# Interface mutations in a minibinder against a Bacilli disulfide bond formation protein

The target is a disulfide bond formation protein from Bacilli.

Target sequence: MTSSLKQIAEKIVFIIEEEYPKQKSVTGSIQSIYQLANAIIESGEVAKNINLKSLVRMFADETTHYQSEIIYLLQDLDKELKKNEHKR

Starting binder sequence: SDAPIVEAAIRVLEAVNGDPKKELEKLKKQYENQPPKSPVMRIVINIIYFSVKRGASVDEIKDRLEDELEDDISEIDAENIKRLIKTLEEQQ

A model of the two together, with the target as the first chain:
Amino acid sequence: MTSSLKQIAEKIVFIIEEEYPKQKSVTGSIQSIYQLANAIIESGEVAKNINLKSLVRMFADETTHYQSEIIYLLQDLDKELKKNEHKR
Amino acid sequence: SDAPIVEAAIRVLEAVNGDPKKELEKLKKQYENQPPKSPVMRIVINIIYFSVKRGASVDEIKDRLEDELEDDISEIDAENIKRLIKTLEEQQ
């Protein structure tokens, strides 16, 4: 687990709580992203079967009228996970 | 049509090596008035906005946009993304 992953996840949680407080509790991409970010904060682990690109696409489908930093942060998260895959 | 926001994004990328602040504000206002109709383009415009705002390199921005071309996307979205990548290449 790296502090960079935790820092990115904390930013995602903060934005969701500020911008989508109701949607974090309803089935959908925002709840999935919220749960993923909180799992990273708590345990430092990301399930290997998670497809971050799919989550970004679902999020973009669900949100049309507001430009959101969540998309950028999910890309940052994906890049950090790829770095950790090279550690053996 | 997503042409107006693609044009606003081109203006941002043309300013990437200078001072993009004015063009970033124009892009933000265009998005608020008429957000991209395509979910792929909403993703692409978000990437451009936040990458440029944070001072990411031309190479980093190009790499992020190329990741969106690897998905199964419409011909129109692919064409728009390729225009944006070409604009970045012209800044190198």
């Amino acid at each position: 687990m790296t502090s960079s992953l935790k820092q990115i996840a904390e930013k995602i949680v903060f934005i969701i709580e500020e911008e989508y407080p109701k949607q974090k509790s309803v089935t959908g991409s925002i709840q999935s992203i919220y749960q993923l970010a909180n799992a990273i904060i708590e345990s430092g682990e990301v399930a290997k079967n998670i497809n971050l690109k799919s989550l970004v696409r679902m999020f973009a489908d669900e949100t049309t009228h507001y430009q959101s930093e969540i998309i950028y942060l999910l890309q940052d998260l994906d890049k950090e996970l790829k770095k950790n895959e090279h550690k053996r | 049509s997503d042409a107006p926001i693609v044009e606003a994004a081109i203006r941002v990328l043309e300013a990437v090596n200078g001072d993009p602040k004015k063009e970033l504000e124009k892009l933000k206002k265009q998005y608020e008035n008429q957000p991209p109709k395509s979910p792929v383009m909403r993703i692409v415009i978000n990437i451009i906005y936040f990458s440029v705002k944070r001072g990411a390199s031309v190479d980093e921005i190009k790499d992020r946009l190329e990741d969106e071309l690897e998905d199964d996307i419409s011909e129109i979205d692919a064409e728009n993304i390729k225009r944006l990548i070409k604009t970045l290449e012209e800044q190198q």

All structures and changes in binding are computed, not measured.

## 1. V40I/R64L

V40I/R64L weakens the modelled interaction relative to the starting design, which remains the template. In the template, binder V40 rests against target R57, while binder R64 contacts target Y72, hydrogen-bonds to Q75 and forms a salt bridge with D76. Leucine cannot supply those polar bonds, a possible cause, but the mutant cannot be placed reliably on the target.

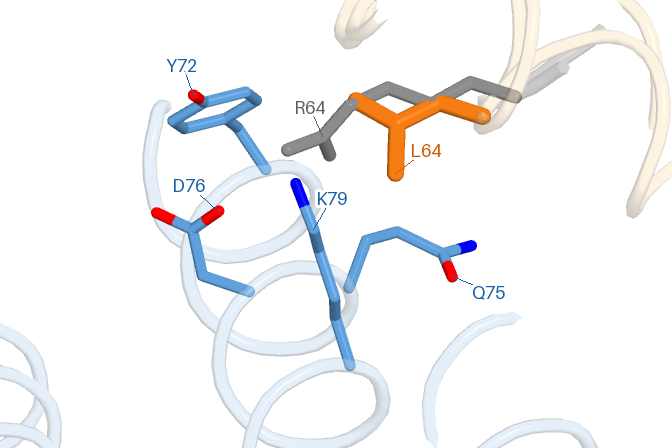
R64L beside target Y72, Q75, D76 and K79, with the old side chain gray, the new one orange and target residues blue. Dashes in these pictures mark polar contacts in a single prediction; the text goes by what most predictions agree on, which may be fewer bonds.

## 2. R54K/A56D

With R54K/A56D, predicted binding is greatly improved. Binder residue 54, on helix 3, stays against target Y72 but switches its salt bridge from target D76 to E69. Binder loop residue 56, previously without a stable partner, now hydrogen-bonds to Y72, and binder E68 gains a bond to target Q75. Either mutation could be responsible, and both enter the template.

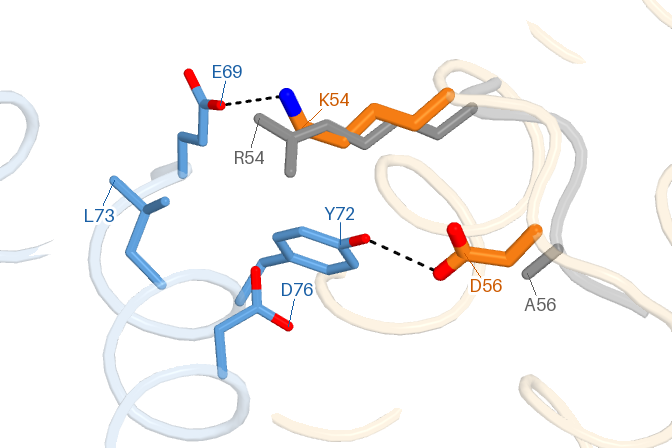
R54K and A56D with target E69, Y72, L73 and D76.

## 3. P39H/I47Y

P39H/I47Y is computed to be strongly unfavorable and is dropped. On binder helix 3, H39 adds a hydrogen bond to target D61, while Y47 trades target I71 for Y72. Binder R42 loses its salt bridge with D61, and binder R64 its contacts with Y72. The larger side chains may displace these arginines from their partners.

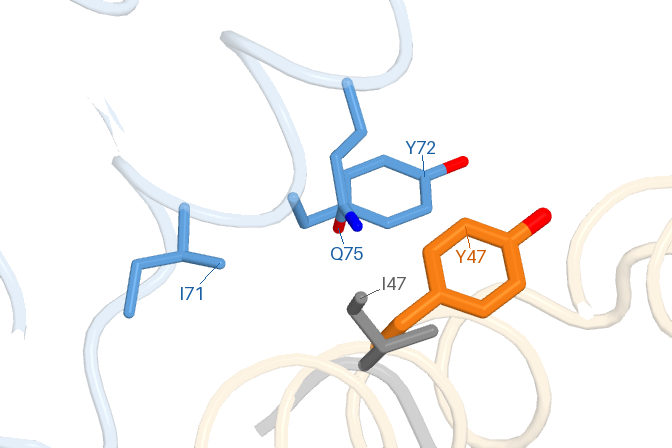
I47Y beside target I71, Y72 and Q75.

## 4. V40K/E60L

V40K/E60L leaves predicted binding essentially unchanged, and the template stands. Binder K40 brings a positive charge near target R57, and L60, on helix 4, replaces a salt bridge to target K79 with simple packing. Both changes look costly, so the contacts do not explain the tolerance.

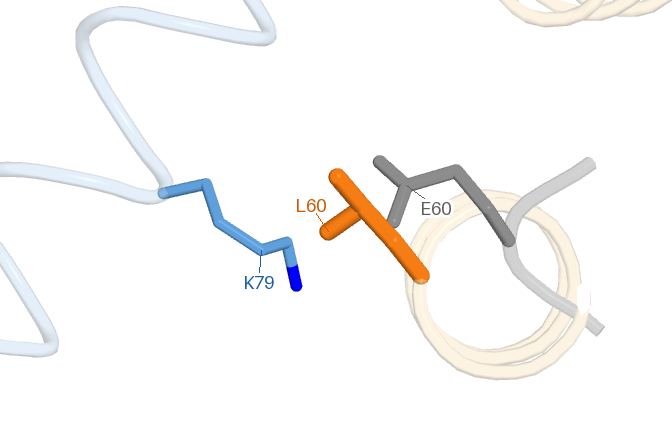
E60L next to target K79.

## 5. I47L/R64E

The I47L/R64E mutant comes out far behind in the prediction and is discarded. In the template, binder I47 touches target I71 and Q75, and binder R64 bonds to target Y72, Q75 and D76. The mutant's binding geometry is uncertain, although glutamate would plausibly turn attraction to D76 into repulsion. The leucine may also contribute.

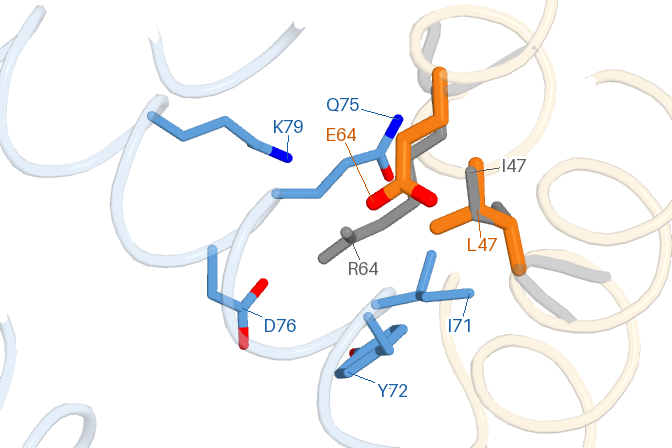
R64E and I47L laid onto the template's pose, with target I71, Y72, Q75, D76 and K79.

## 6. F50I/E68W

The modelled interaction gets stronger with F50I/E68W, which becomes the template. On binder helix 3, I50 retains target E69 and Y72 and exchanges S68 for Q67. On helix 4, residue 68 gives up polar bonds to target K53 and Q75 to lie against K53, V56 and R57. Tryptophan's broad ring may suit the valine and the hydrocarbon stems of these basic residues, though its effect is not isolated.

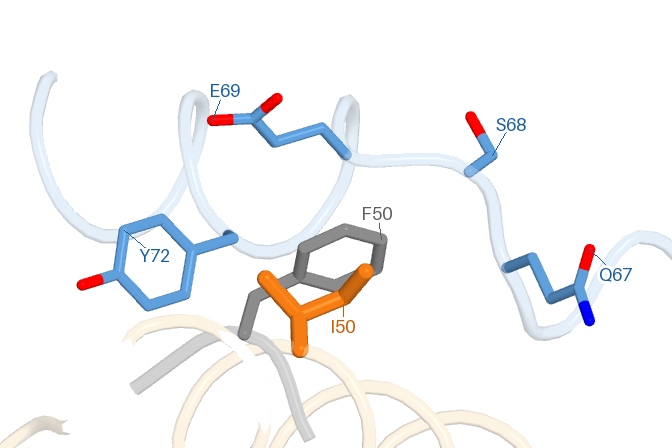
F50I among target Q67, S68, E69 and Y72.

## 7. N46D/D56A

Predicted binding is reduced by N46D/D56A, so neither mutation is kept. Binder N46, on helix 3, hydrogen-bonds to the backbone of target Y66 and S68; aspartate, which lacks the amide donor, keeps only the S68 bond. Binder A56 loses both the hydrogen bond and the packing with target Y72. Either loss could account for the decline.

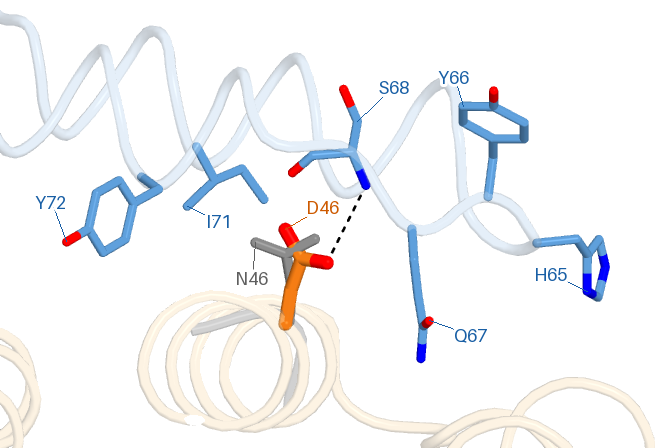
N46D with target H65, Y66, Q67, S68, I71 and Y72.

## 8. Y31F/K37E

Y31F/K37E is computed to be roughly neutral and is not adopted. On binder helix 2, phenylalanine meets target Y66 as tyrosine does, suggesting that the hydroxyl is dispensable. Binder loop residue 37 has no persistent target contact with either charge.

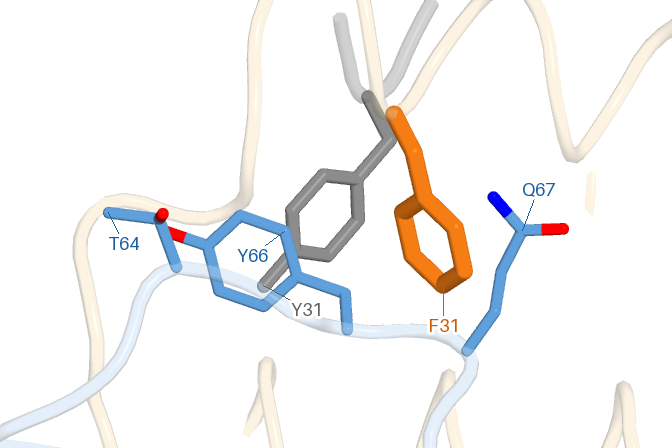
Y31F near target T64, Y66 and Q67.

## 9. E70K

E70K comes out about level in the prediction, leaving the template as it is. Binder E70, on helix 4, has no stable partner, and lysine only grazes target K53. The position appears too peripheral for its charge to matter much.

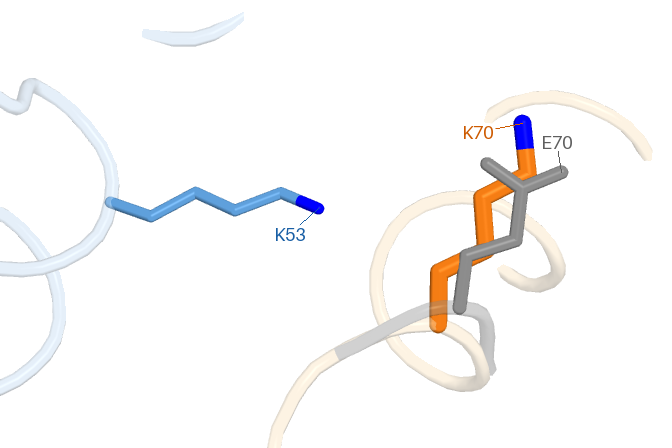
E70K and target K53.

## 10. Y31R/D56L

With Y31R/D56L the modelled interaction gets weaker, and the template is retained. Binder R31 keeps contact with target Y66 and adds Q67, but binder K28, N46 and Y49 no longer pack against Y66. Binder L56 still touches target Y72 but cannot hydrogen-bond through its side chain. Mutant 7 also lacks this bond, which hints at its value, although both carry a second mutation.

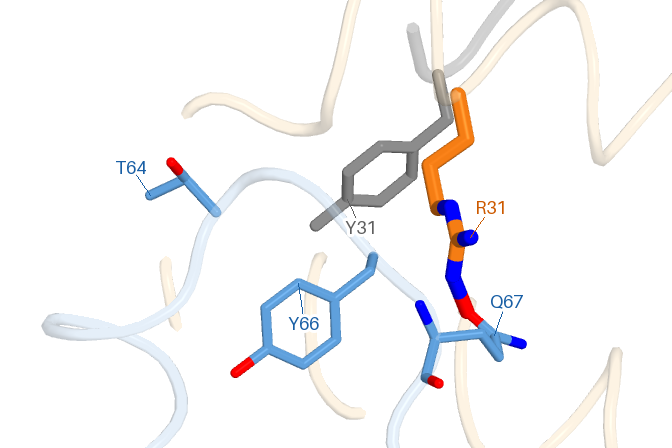
Y31R beside target T64, Y66 and Q67.

## 11. K28R/I50V

K28R/I50V makes little difference to predicted binding and is not carried forward. On binder helix 2, arginine preserves lysine's charge and its contact with target Y66. The shorter binder V50 loses target Q67 and E69 but keeps Y72, which may be the more important partner.

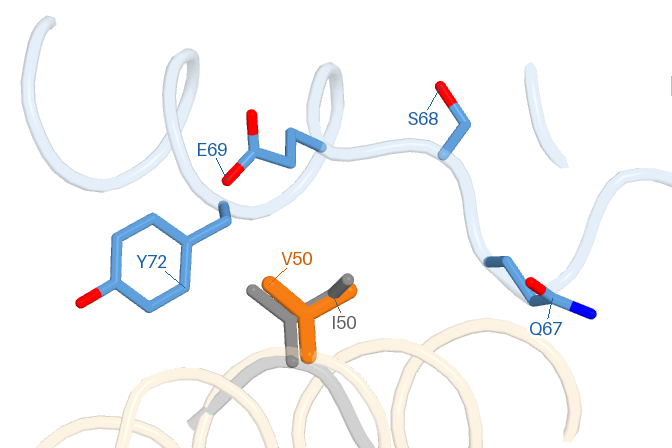
I50V with target Q67, S68, E69 and Y72.

## 12. I50V/D63G

For I50V/D63G, predicted binding is about unchanged, and the template stays. Binder V50 again reaches only target Y72, while glycine removes the salt bridge from binder D63, on helix 4, to target K79. That ion pair seems to contribute little, as is common for solvent-exposed charges.

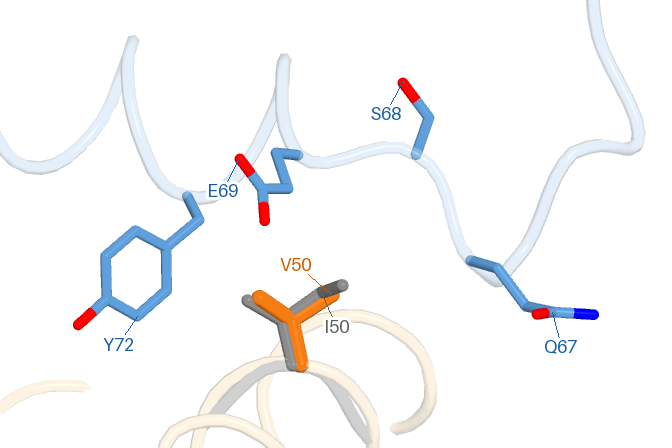
I50V in this mutant, near target Q67, S68, E69 and Y72.

## 13. Q30M

Q30M has no appreciable effect on the modelled interaction and is left out. Neither side chain at this position on binder helix 2 engages the target consistently, which fits the result.

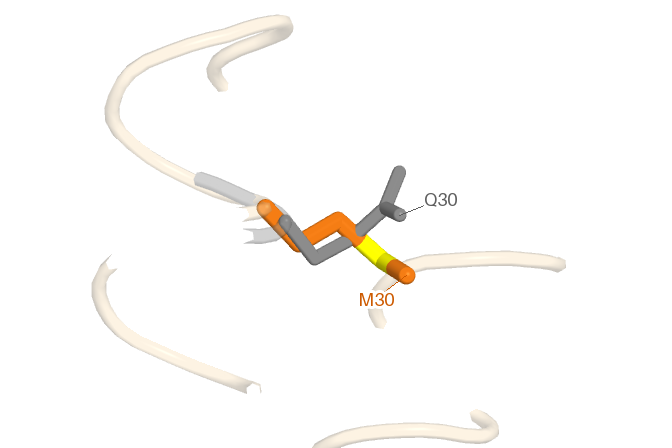
Q30M, with no target residue close enough to draw.

## 14. K28G

K28G comes out ahead in the prediction and joins the template. Removing this helix 2 side chain nearly abolishes its contact with target Y66, but binder E32 now packs against that ring. Binder Y31 and R42 also gain packing with target T64 and A60, respectively. The benefit is probably indirect, with glycine leaving room for other residues to settle against the target.

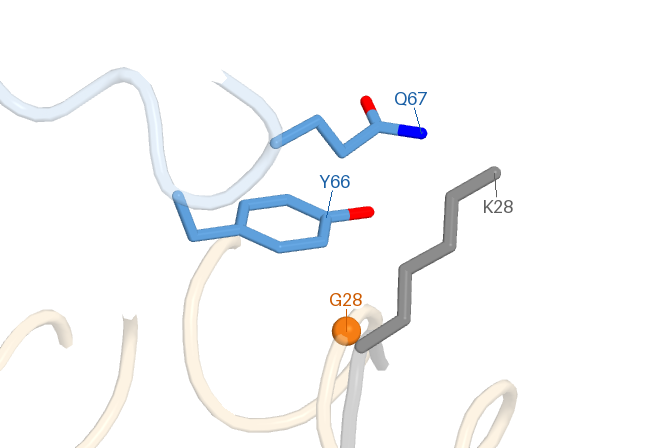
K28G beside target Y66 and Q67.

## 15. R64V

R64V is computed to be unfavorable, so arginine stays. On binder helix 4, valine still touches target Q75 but loses the hydrogen bonds to Y72 and Q75 and the salt bridge with D76. This single mutation suggests that arginine's polar network outweighs any repulsion from nearby target K79, consistent with mutants 1 and 5.

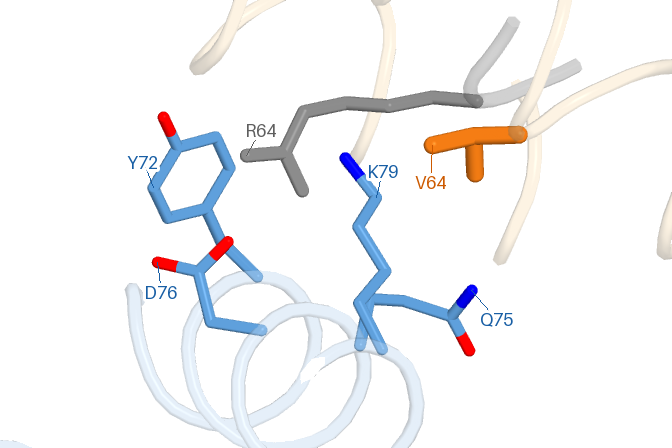
R64V with target Y72, Q75, D76 and K79.

## 16. I50H

I50H sharply reduces predicted binding and is rejected. Histidine keeps contact with target E69 and Y72 and adds hydrogen bonds to the backbone of Q67 and S68. However, binder R42 and R64 lose their bonds to the backbone of target T63 and Y72, respectively, and binder Y31 leaves target T64. Since phenylalanine, isoleucine and valine are all accommodated, a polar ring may fit this site only at the expense of other contacts.

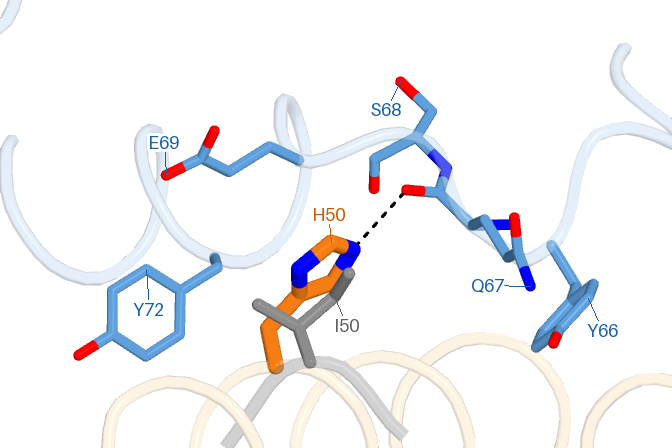
I50H among target Y66, Q67, S68, E69 and Y72.

## Final design and target preferences

The best design is mutant 14, which carries K28G/F50I/R54K/A56D/E68W and comes out far ahead of the start in the prediction.

Final binder sequence: SDAPIVEAAIRVLEAVNGDPKKELEKLGKQYENQPPKSPVMRIVINIIYISVKKGDSVDEIKDRLEDWLEDDISEIDAENIKRLIKTLEEQQ

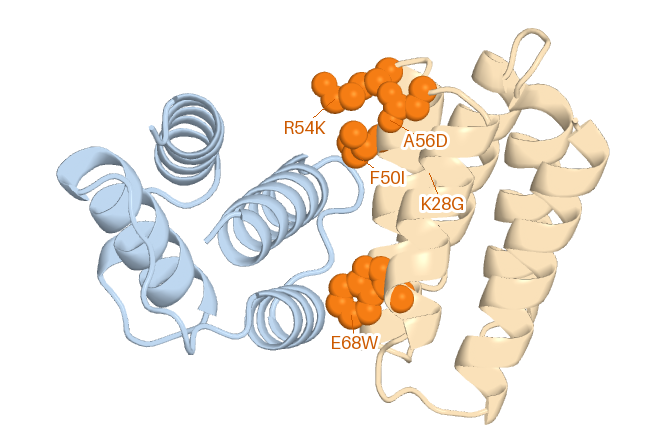
The final complex, with the target pale blue, the binder pale orange and side chains that differ from the start as orange spheres.

Binder helices 3 and 4 carry most of the modelled interface. Around target Y72, the predictions favor binder R64, which also reaches target Q75 and D76, and a nonpolar residue such as isoleucine or valine at binder position 50. They also favor binder K54 and D56 as a pair, supplying a salt bridge to target E69 and a hydrogen bond to Y72.

Binder I43, never varied, and I47 cover target I71, while the amide of binder N46 bonds to the target's loop backbone and the large ring of binder W68 covers target K53, V56 and R57. Support for positions 46, 47 and 68 comes only from double mutants. Near target Y66, glycine is favored over lysine at binder position 28, and either tyrosine or phenylalanine serves at 31.

The predictions argue against replacing binder R64 or placing histidine at 50. Less directly, they disfavor bulkier rings at 39 and 47 and the loss of hydrogen bonds at 46 and 56. The mutations tested at binder positions 30, 37, 63 and 70 appear to matter little.